Interviewer: The starting design is an antibody Fv against the bacterial cold shock-like protein CspA.

The target is: MPSGTVKWFNDAKGFGFIQPDGGGPDAFAHFSAIQAEGFKTLKEGARVEFELAEGAKGVMATNIRPSNDNTTSPPAPSSPAPETGL

The starting design is: VH: QVQLQQSGPRLVRPSQTLSLTCAISGDSDSNVIDEYSWIRQSPSRGLEWLGRTYYVNRWYDDYAVSVKSRITVNPDTSRNQFTLQLNSVTPEDTALYYCARESFDYSTGELTKSYWGQGTLVTVSS VL: QSALTQPASVSGSPGQSITISCTGTSSDDIRIDYVSWYQQHPDKAPKVLLYEVSKRLSGVSSRFSGSKSGNTASLTISGLQAEDQADYHCSSVDSGNLLVFGGGTKLTVL

A model of the two together, with the target as the first chain:
Amino acid sequence: MPSGTVKWFNDAKGFGFIQPDGGGPDAFAHFSAIQAEGFKTLKEGARVEFELAEGAKGVMATNIRPSNDNTTSPPAPSSPAPETGL
Amino acid sequence: QVQLQQSGPRLVRPSQTLSLTCAISGDSDSNVIDEYSWIRQSPSRGLEWLGRTYYVNRWYDDYAVSVKSRITVNPDTSRNQFTLQLNSVTPEDTALYYCARESFDYSTGELTKSYWGQGTLVTVSS
Amino acid sequence: QSALTQPASVSGSPGQSITISCTGTSSDDIRIDYVSWYQQHPDKAPKVLLYEVSKRLSGVSSRFSGSKSGNTASLTISGLQAEDQADYHCSSVDSGNLLVFGGGTKLTVL
Repeated sequence: MPSGTVKWFNDAKGFGFIQPDGGGPDAFAHFSAIQAEGFKTLKEGARVEFELAEGAKGVMATNIRPSNDNTTSPPAPSSPAPETGL
Repeated sequence: QVQLQQSGPRLVRPSQTLSLTCAISGDSDSNVIDEYSWIRQSPSRGLEWLGRTYYVNRWYDDYAVSVKSRITVNPDTSRNQFTLQLNSVTPEDTALYYCARESFDYSTGELTKSYWGQGTLVTVSS
Repeated sequence: QSALTQPASVSGSPGQSITISCTGTSSDDIRIDYVSWYQQHPDKAPKVLLYEVSKRLSGVSSRFSGSKSGNTASLTISGLQAEDQADYHCSSVDSGNLLVFGGGTKLTVL
């Protein structure tokens, strides 16, 4: 199941990009694809699950929803150190 | 360098369709998303955003609730222009109409450029 | 009724600082974090000054600054000049990501 981290989202225009976990190109996120009630937005650094679809300028994200593994946190560090363990 | 030139009728009769054209001269930046919008202004309502269209993987449209049933914004990339079509006009649609193009950086989502047309005063009257 | 409330008019003398407010109805209805400010001289189209409360579009004088507190955004013009006499509009987005404008503020430079 595709998951990733929100790279940025412009609330005034209702679009942004998600960086997929496995690498590959950033996925375009339109506010209409966000599964949320009320003000449809994404926070930079938020963990999300989504489906990928093909687009003219790359991939787009559909059915975007919060990830079960982390729903609220500070933005992820720009260069996280890998951690081994459980 | 970038200019938006508006054209279209200045008088439209009630129940008819208002059609305005916005022609764009000058190049677009290659690293942006361009949004194409229509905004109108009247003494009674001030500035009123009507709608926008933009292209990423397809054309997306968003329209103000007050006009959603009557409005279409159409891009015409072959002529570097976009149009407003507002159906079934009434005297309440009398306003100064502006087109605008705003550019947003692909990497950051920041506004980089904002260009507006000169405005077209449209009167809806018998 | 606009969901963004601005004072109808403000005035100031050359060299002074003035502030124009833009207040949303509710945080659930209007996202004050995304307020933009526009300057409009007579018979001209609006021109963007600020976006996202305090970010200045390229080429806009540093005399224009923005801030927010609670559900109110503010535009401050320092070192007021005669050419600052204009209408000033704020905008933001509603819960459906649709743009909404405030009612506008007429600035008179005395």

How does it sit?

Designer: The structures and binding effects here are all computed predictions, not measurements. H: and L: mark the binder's heavy and light chains, unprefixed residues are the target's, and numbering is sequential along each chain.

CDR-H2 lies against the aromatic residues Phe15, Phe28 and His30. CDR-H3 uses its backbone to hydrogen bond with Trp8 and Asn10, while H:Glu35 and H:Glu102 form salt bridges with Lys13. The light chain meets Asp11, Ala12, Phe31 and Phe39. Each variant is built on, and compared with, the best design so far, called the reference.

Interviewer: Suppose H:tyrosine 55 to glutamine, H:asparagine 57 to tyrosine and L:aspartate 94 to tyrosine are present. Would this be a poorer binder?

Designer: No, it is predicted to be about as good. H:Tyr57 reaches Phe28 and the stretch from Lys57 to Met60, but the pose moves, H:Gln55 gives up Ala56, and H:Asp62 leaves Phe31. L:Tyr94 finds no lasting partner. Gains and losses may cancel, and the start remains the reference.

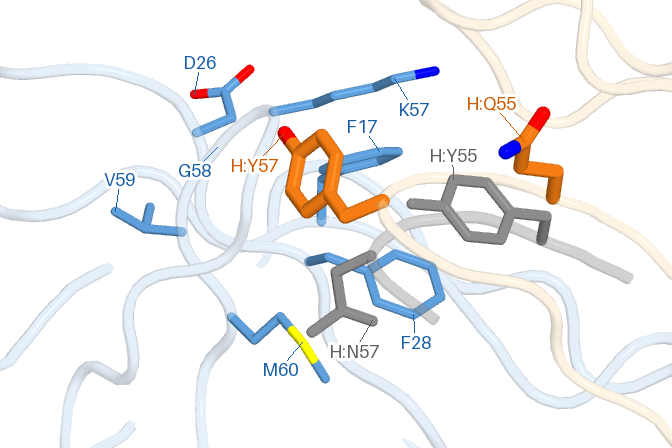
H:asparagine 57 to tyrosine and H:tyrosine 55 to glutamine near Phe28, Lys57 and Met60, with old side chains gray, new ones orange and target residues blue. In every panel, a dashed line is a polar contact in that particular model; a bond that most other predictions lack is treated as absent in the text.

Interviewer: How would you describe the impact of H:valine 56 to leucine on binding?

Designer: Negligible, by prediction, so valine stays. It rests on Phe28, but the leucine variant cannot be placed reliably, so contacts offer no explanation.

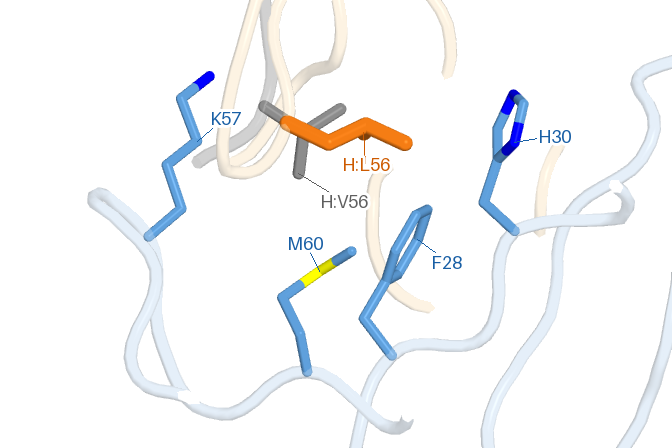
H:valine 56 to leucine, with Phe28 and His30.

Interviewer: Does L:tyrosine 34 to phenylalanine compromise recognition of the target?

Designer: No, modelled recognition is unaffected. Removing this CDR-L1 hydroxyl costs a hydrogen bond to Asp11, but the ring still touches that residue and trades Ala12 for Phe39. The bond seems dispensable, and the reference stands.

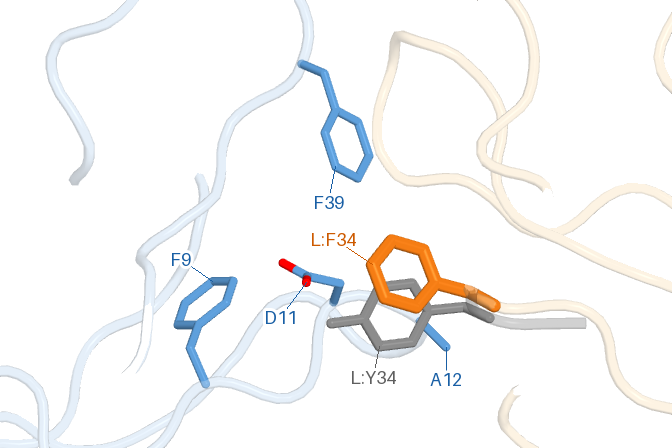
L:tyrosine 34 to phenylalanine, with Asp11, Ala12 and Phe39.

Interviewer: Suppose we change L:asparagine 97 to arginine. Would the binder be poorer?

Designer: No, it is predicted to be far better, and becomes the reference. In CDR-L3, asparagine bonds to the Asp11 backbone and touches Phe31 and Phe39. Arginine keeps those contacts, adds a hydrogen bond to the Lys40 backbone, and lies along Lys13 and Gly14. Its length and multiple donors probably let it bridge two target loops. The pose adjusts, costing the bond between H:Tyr54 and His30, among other contacts.

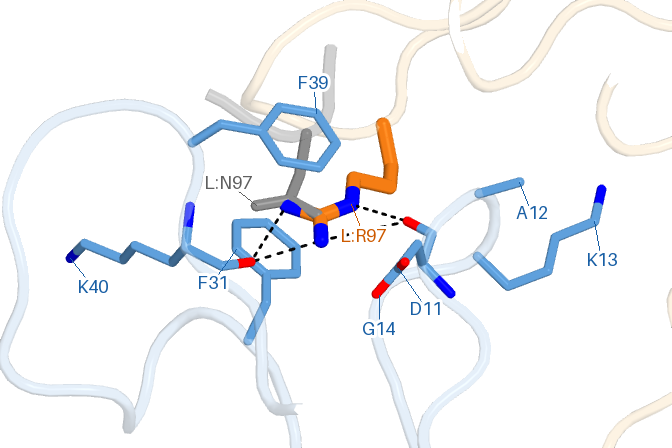
L:asparagine 97 to arginine, with Asp11, Phe31, Phe39 and Lys40.

Interviewer: What impact does H:tyrosine 106 to arginine have?

Designer: Most likely negligible in the prediction, so it is not kept. Both residues lean on Phe17 and bond to Trp8 through their backbone. Arginine's long stem apparently substitutes for the ring.

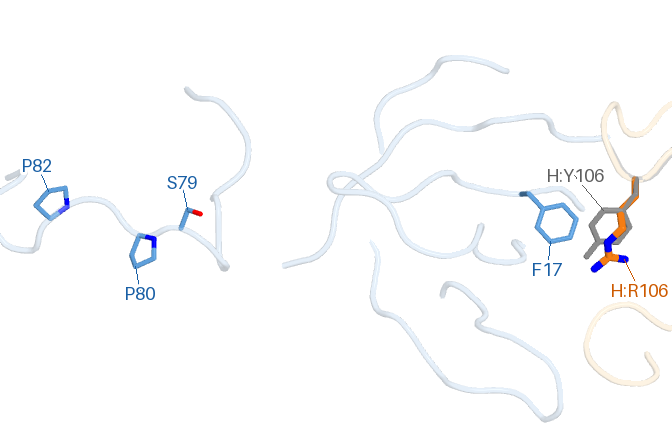
H:tyrosine 106 to arginine, with Phe17 and Pro82.

Interviewer: Does H:serine 107 to asparagine compromise recognition?

Designer: No, predicted recognition is about the same, and serine stays. The hydrogen bond to Trp8 comes from the binder's backbone, which presumably explains why either small polar side chain serves.

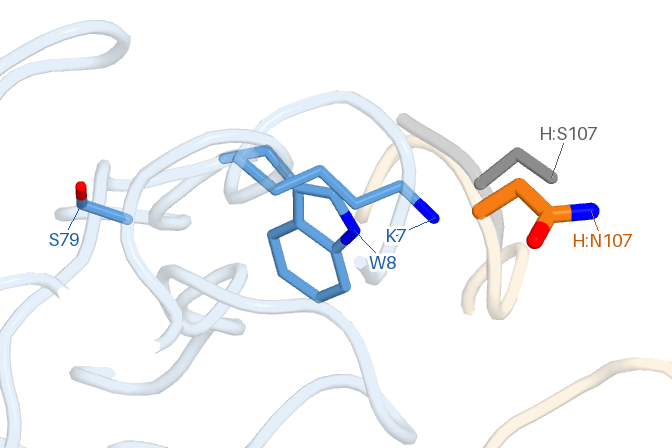
H:serine 107 to asparagine, with Lys7 and Trp8.

Interviewer: Suppose H:glycine 109 to tryptophan is present. Would binding be poorer?

Designer: Yes, far poorer in the model, so glycine stays. The indole touches Trp8, Lys13 and Phe15, but the binder shifts. This position loses its backbone bond to Asn10, H:Tyr106 and H:Ser107 lose theirs to Trp8, and H:Glu102 loses its salt bridge. The bulk probably pries CDR-H3 off the target strand.

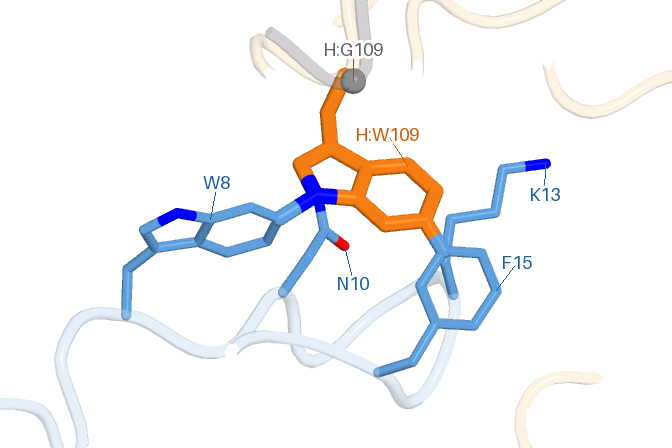
H:glycine 109 to tryptophan near Trp8, Asn10 and Phe15, with the old binder laid onto the new pose.

Interviewer: How would you describe the impact of H:asparagine 57 to leucine?

Designer: Positive, by prediction, and this becomes the reference. Asparagine only grazes Phe28, Lys57, Val59 and Met60, whereas leucine settles against all four and Gly58. H:Tyr54 also regains its bond to His30. A nonpolar side chain likely suits this largely greasy patch. Tyrosine reaches the same residues without a net gain, but its companion edits cloud that comparison.

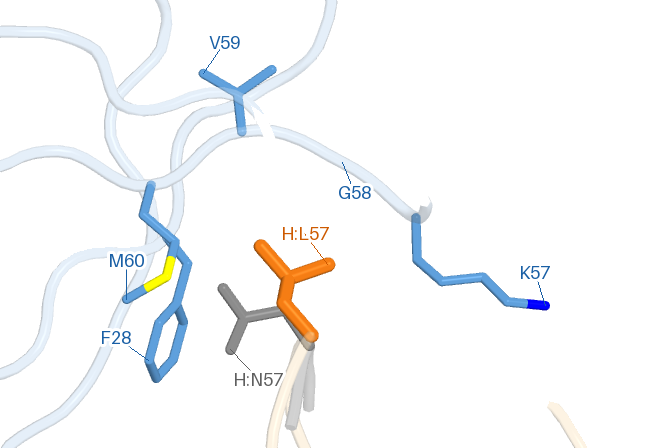
H:asparagine 57 to leucine, with Phe28, Val59 and Met60.

Interviewer: Do H:glutamate 102 to isoleucine, L:valine 93 to tryptophan and L:glycine 96 to isoleucine compromise recognition?

Designer: Yes, predicted recognition suffers badly, and none is kept. H:Ile102 exchanges the Lys13 salt bridge for contact with Leu86, L:Trp93 presses against Ala12, Lys13 and Thr84, and L:Ile96 holds nothing consistently. The pose changes and H:Gly109 loses Asn10. Crowding is plausible, though no single edit can be blamed.

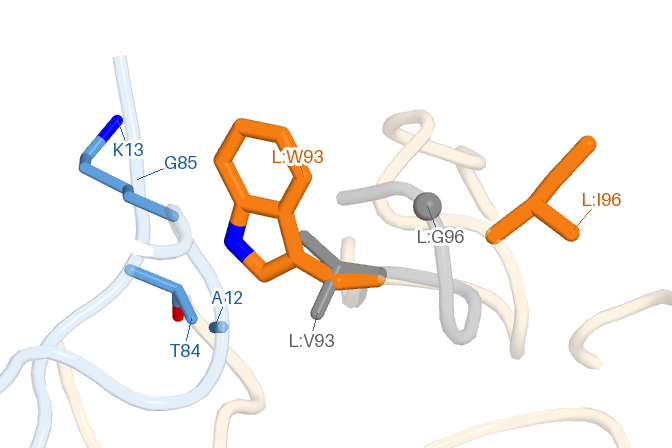
L:valine 93 to tryptophan and L:glycine 96 to isoleucine near Ala12, Lys13 and Thr84, with the old binder overlaid on the new pose.

Interviewer: Suppose we combine H:tyrosine 54 to glutamate, H:glutamate 102 to tyrosine and L:arginine 97 to asparagine. A poorer binder?

Designer: Yes, a far poorer one is predicted, so the reference holds. In a shifted pose, H:Glu54 pairs with Lys13 but loses His30, while H:Tyr102 leaves Lys13 for Gly85 and Leu86. L:Asn97 touches only Ala12. Losing arginine's bridge between loops probably contributes, although the edits are not separated here.

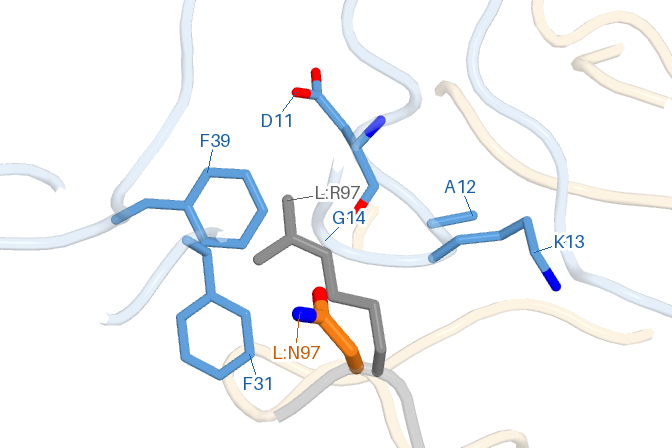
L:arginine 97 to asparagine near Asp11, Ala12 and Phe39, with the old binder superimposed on the new pose.

Interviewer: What is the impact of L:arginine 31 to tryptophan?

Designer: Negative, the model suggests, so it is dropped. Arginine rests on Phe39, whereas tryptophan finds no stable contact, and L:Tyr34 loses Phe39 too. Uncovering that ring may explain the decline, despite a new salt bridge from L:Arg97 to Asp11.

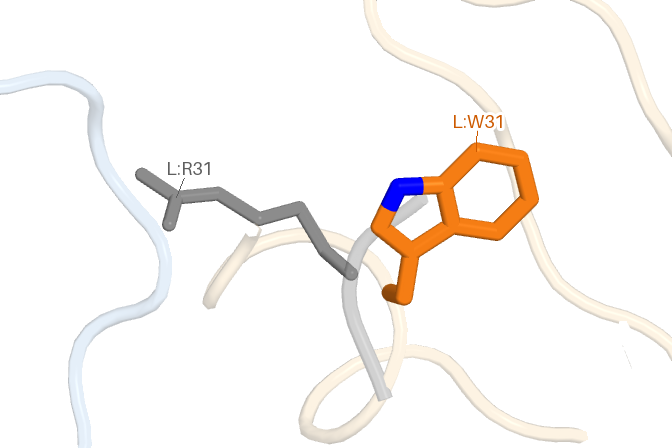
L:arginine 31 to tryptophan, with the old binder laid onto the new pose and no target residue near enough to draw.

Interviewer: Do H:tyrosine 60 to valine, L:valine 93 to tryptophan and L:arginine 97 to asparagine compromise recognition?

Designer: Yes, severely in the prediction, and all are discarded. They remove the ring covering Phe28 and His30 and the arginine linking Asp11 to Lys40, while adding bulk near Ala12. Any of these could matter, but the pose is too uncertain to read new contacts.

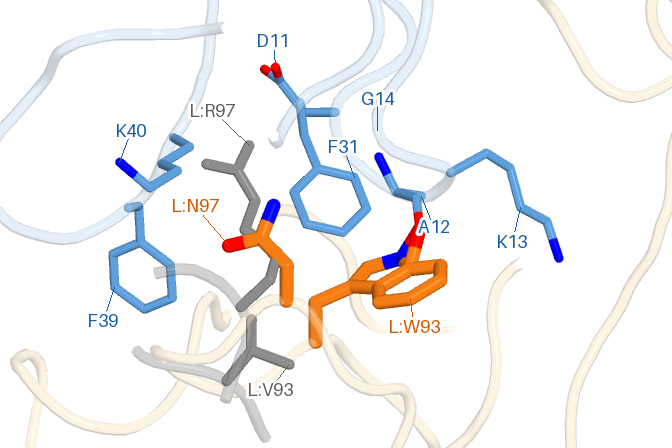
L:arginine 97 to asparagine and L:valine 93 to tryptophan, with Asp11, Ala12 and Lys40.

Interviewer: Suppose H:tyrosine 54 to phenylalanine is present. Would binding be poorer?

Designer: No, it is expected to be about as good, and the reference is unchanged. The His30 hydrogen bond disappears while the ring stays on Phe15, suggesting that the hydroxyl adds little.

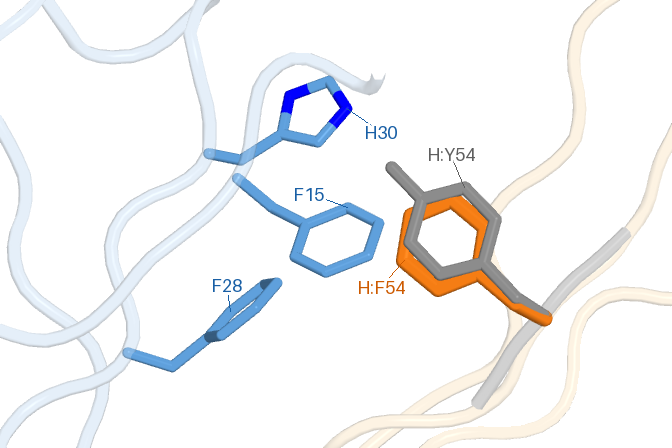
H:tyrosine 54 to phenylalanine near Phe15 and His30, with the old binder overlaid on the new pose.

Interviewer: How would you describe the impact of H:tyrosine 60 to phenylalanine?

Designer: Negligible, as computed, so tyrosine stays. Phenylalanine still covers Phe28 and His30 and also reaches Met60. Again, the ring appears to do the work.

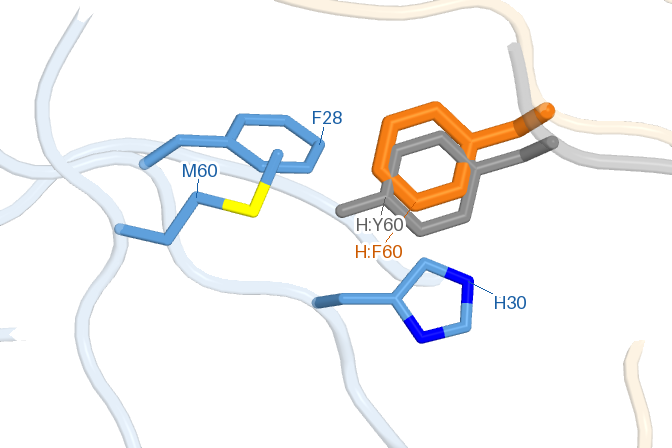
H:tyrosine 60 to phenylalanine, with Phe28, His30 and Met60.

Interviewer: Do H:arginine 52 to serine, H:glutamate 102 to glutamine and L:tyrosine 34 to leucine compromise recognition?

Designer: No, predicted recognition improves, and all three enter the reference. H:Arg52 bonds to the Lys13 backbone but puts positive charge beside that lysine, while H:Glu102 forms a salt bridge with it. Neither replacement keeps a regular target contact. L:Leu34 still fits against Asp11, Ala12 and Phe39, without the hydrogen bond. Relief of repulsion may outweigh the lost bonds, but the credit belongs to the set.

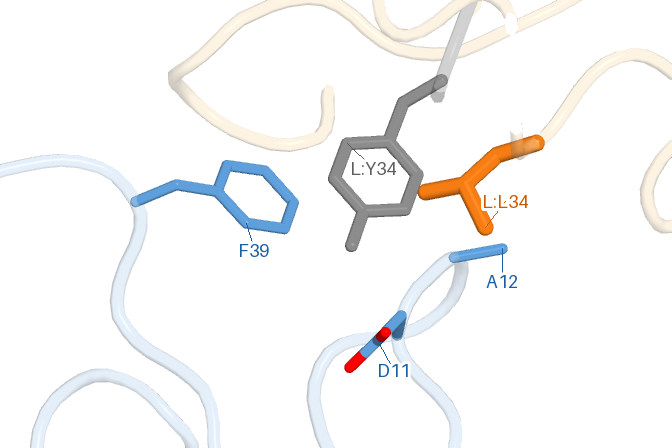
L:tyrosine 34 to leucine, with Asp11, Ala12 and Phe39.

Interviewer: Suppose we combine H:tyrosine 60 to glycine, L:glutamate 52 to methionine and L:arginine 97 to tyrosine. Would the binder be poorer?

Designer: Yes, far poorer by prediction, so none carries forward. H:Gly60 abandons Phe28 and His30, L:Met52 engages nothing steadily, and H:Tyr54 leaves Phe15 as the pose moves. L:Tyr97 makes broad contact and bonds to the Lys40 backbone, but no longer to that of Asp11. The missing ring and broken bridge are both plausible causes.

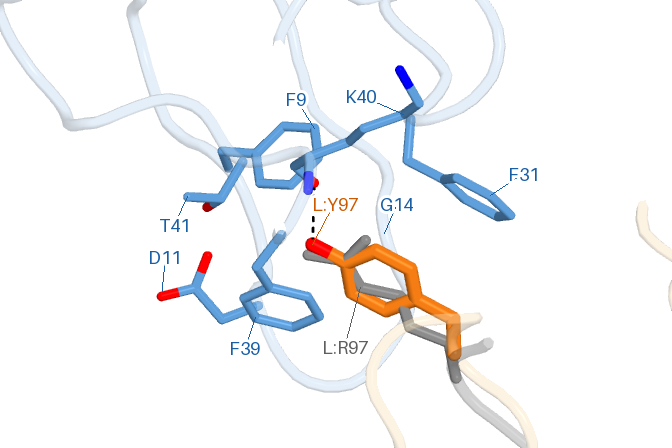
L:arginine 97 to tyrosine, with Asp11, Phe31, Phe39 and Lys40.

Interviewer: What impact does H:valine 56 to isoleucine have?

Designer: Next to none is predicted, and valine stays. Isoleucine keeps Phe28 and extends to Phe15, but one extra carbon seems to buy little.

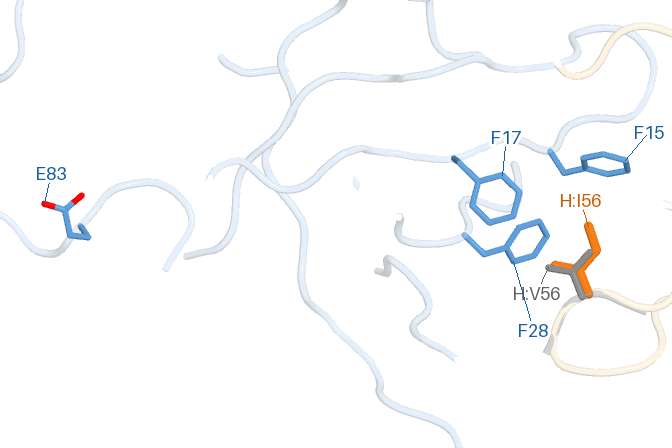
H:valine 56 to isoleucine, with Phe15 and Phe28.

Interviewer: Does L:arginine 31 to valine compromise recognition?

Designer: No, modelled recognition is unaffected, and the reference stands. Valine preserves the Phe39 contact that tryptophan loses, so touching that ring probably matters more here than charge.

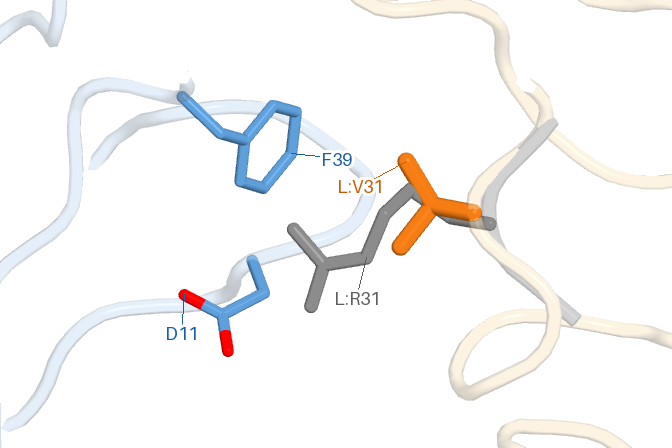
L:arginine 31 to valine, with Asp11 and Phe39.

Interviewer: Which design is best overall?

Designer: The one combining L:asparagine 97 to arginine, H:asparagine 57 to leucine, H:arginine 52 to serine, H:glutamate 102 to glutamine and L:tyrosine 34 to leucine. It is predicted to bind far better than the start, with a confidently modelled interface.

Its sequence is: VH: QVQLQQSGPRLVRPSQTLSLTCAISGDSDSNVIDEYSWIRQSPSRGLEWLGSTYYVLRWYDDYAVSVKSRITVNPDTSRNQFTLQLNSVTPEDTALYYCARQSFDYSTGELTKSYWGQGTLVTVSS VL: QSALTQPASVSGSPGQSITISCTGTSSDDIRIDLVSWYQQHPDKAPKVLLYEVSKRLSGVSSRFSGSKSGNTASLTISGLQAEDQADYHCSSVDSGRLLVFGGGTKLTVL

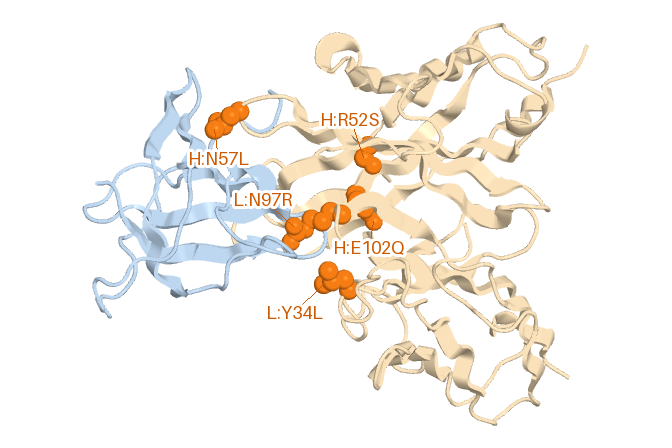
The whole final complex, with the target pale blue, the binder pale orange and side chains that differ from the start as orange spheres.

Interviewer: What does this target want from a binder?

Designer: The predictions favor arginine at L:97, joining the Asp11 and Lys40 backbones beside Phe31 and Phe39, and leucine at H:57, against the patch around Val59 and Met60. They suggest keeping rings at H:54 and H:60 over Phe15, Phe28 and His30, with either hydroxyl optional. Valine or isoleucine suits H:56, and L:31 appears to need a side chain that stays on Phe39.

CDR-H3 should keep its backbone bonds to Trp8 and Asn10, with some side-chain freedom at H:106 and H:107 and glycine at H:109. Near Lys13, the favored combination retains the H:Glu35 salt bridge and has neutral polar residues at H:52 and H:102, together with leucine at L:34.

The predictions argue against tryptophan at H:109 or L:31 and, less certainly, against bulk at L:93 or removing the H:60 ring. Extra packing seems a poor trade when it costs the backbone hydrogen bonds.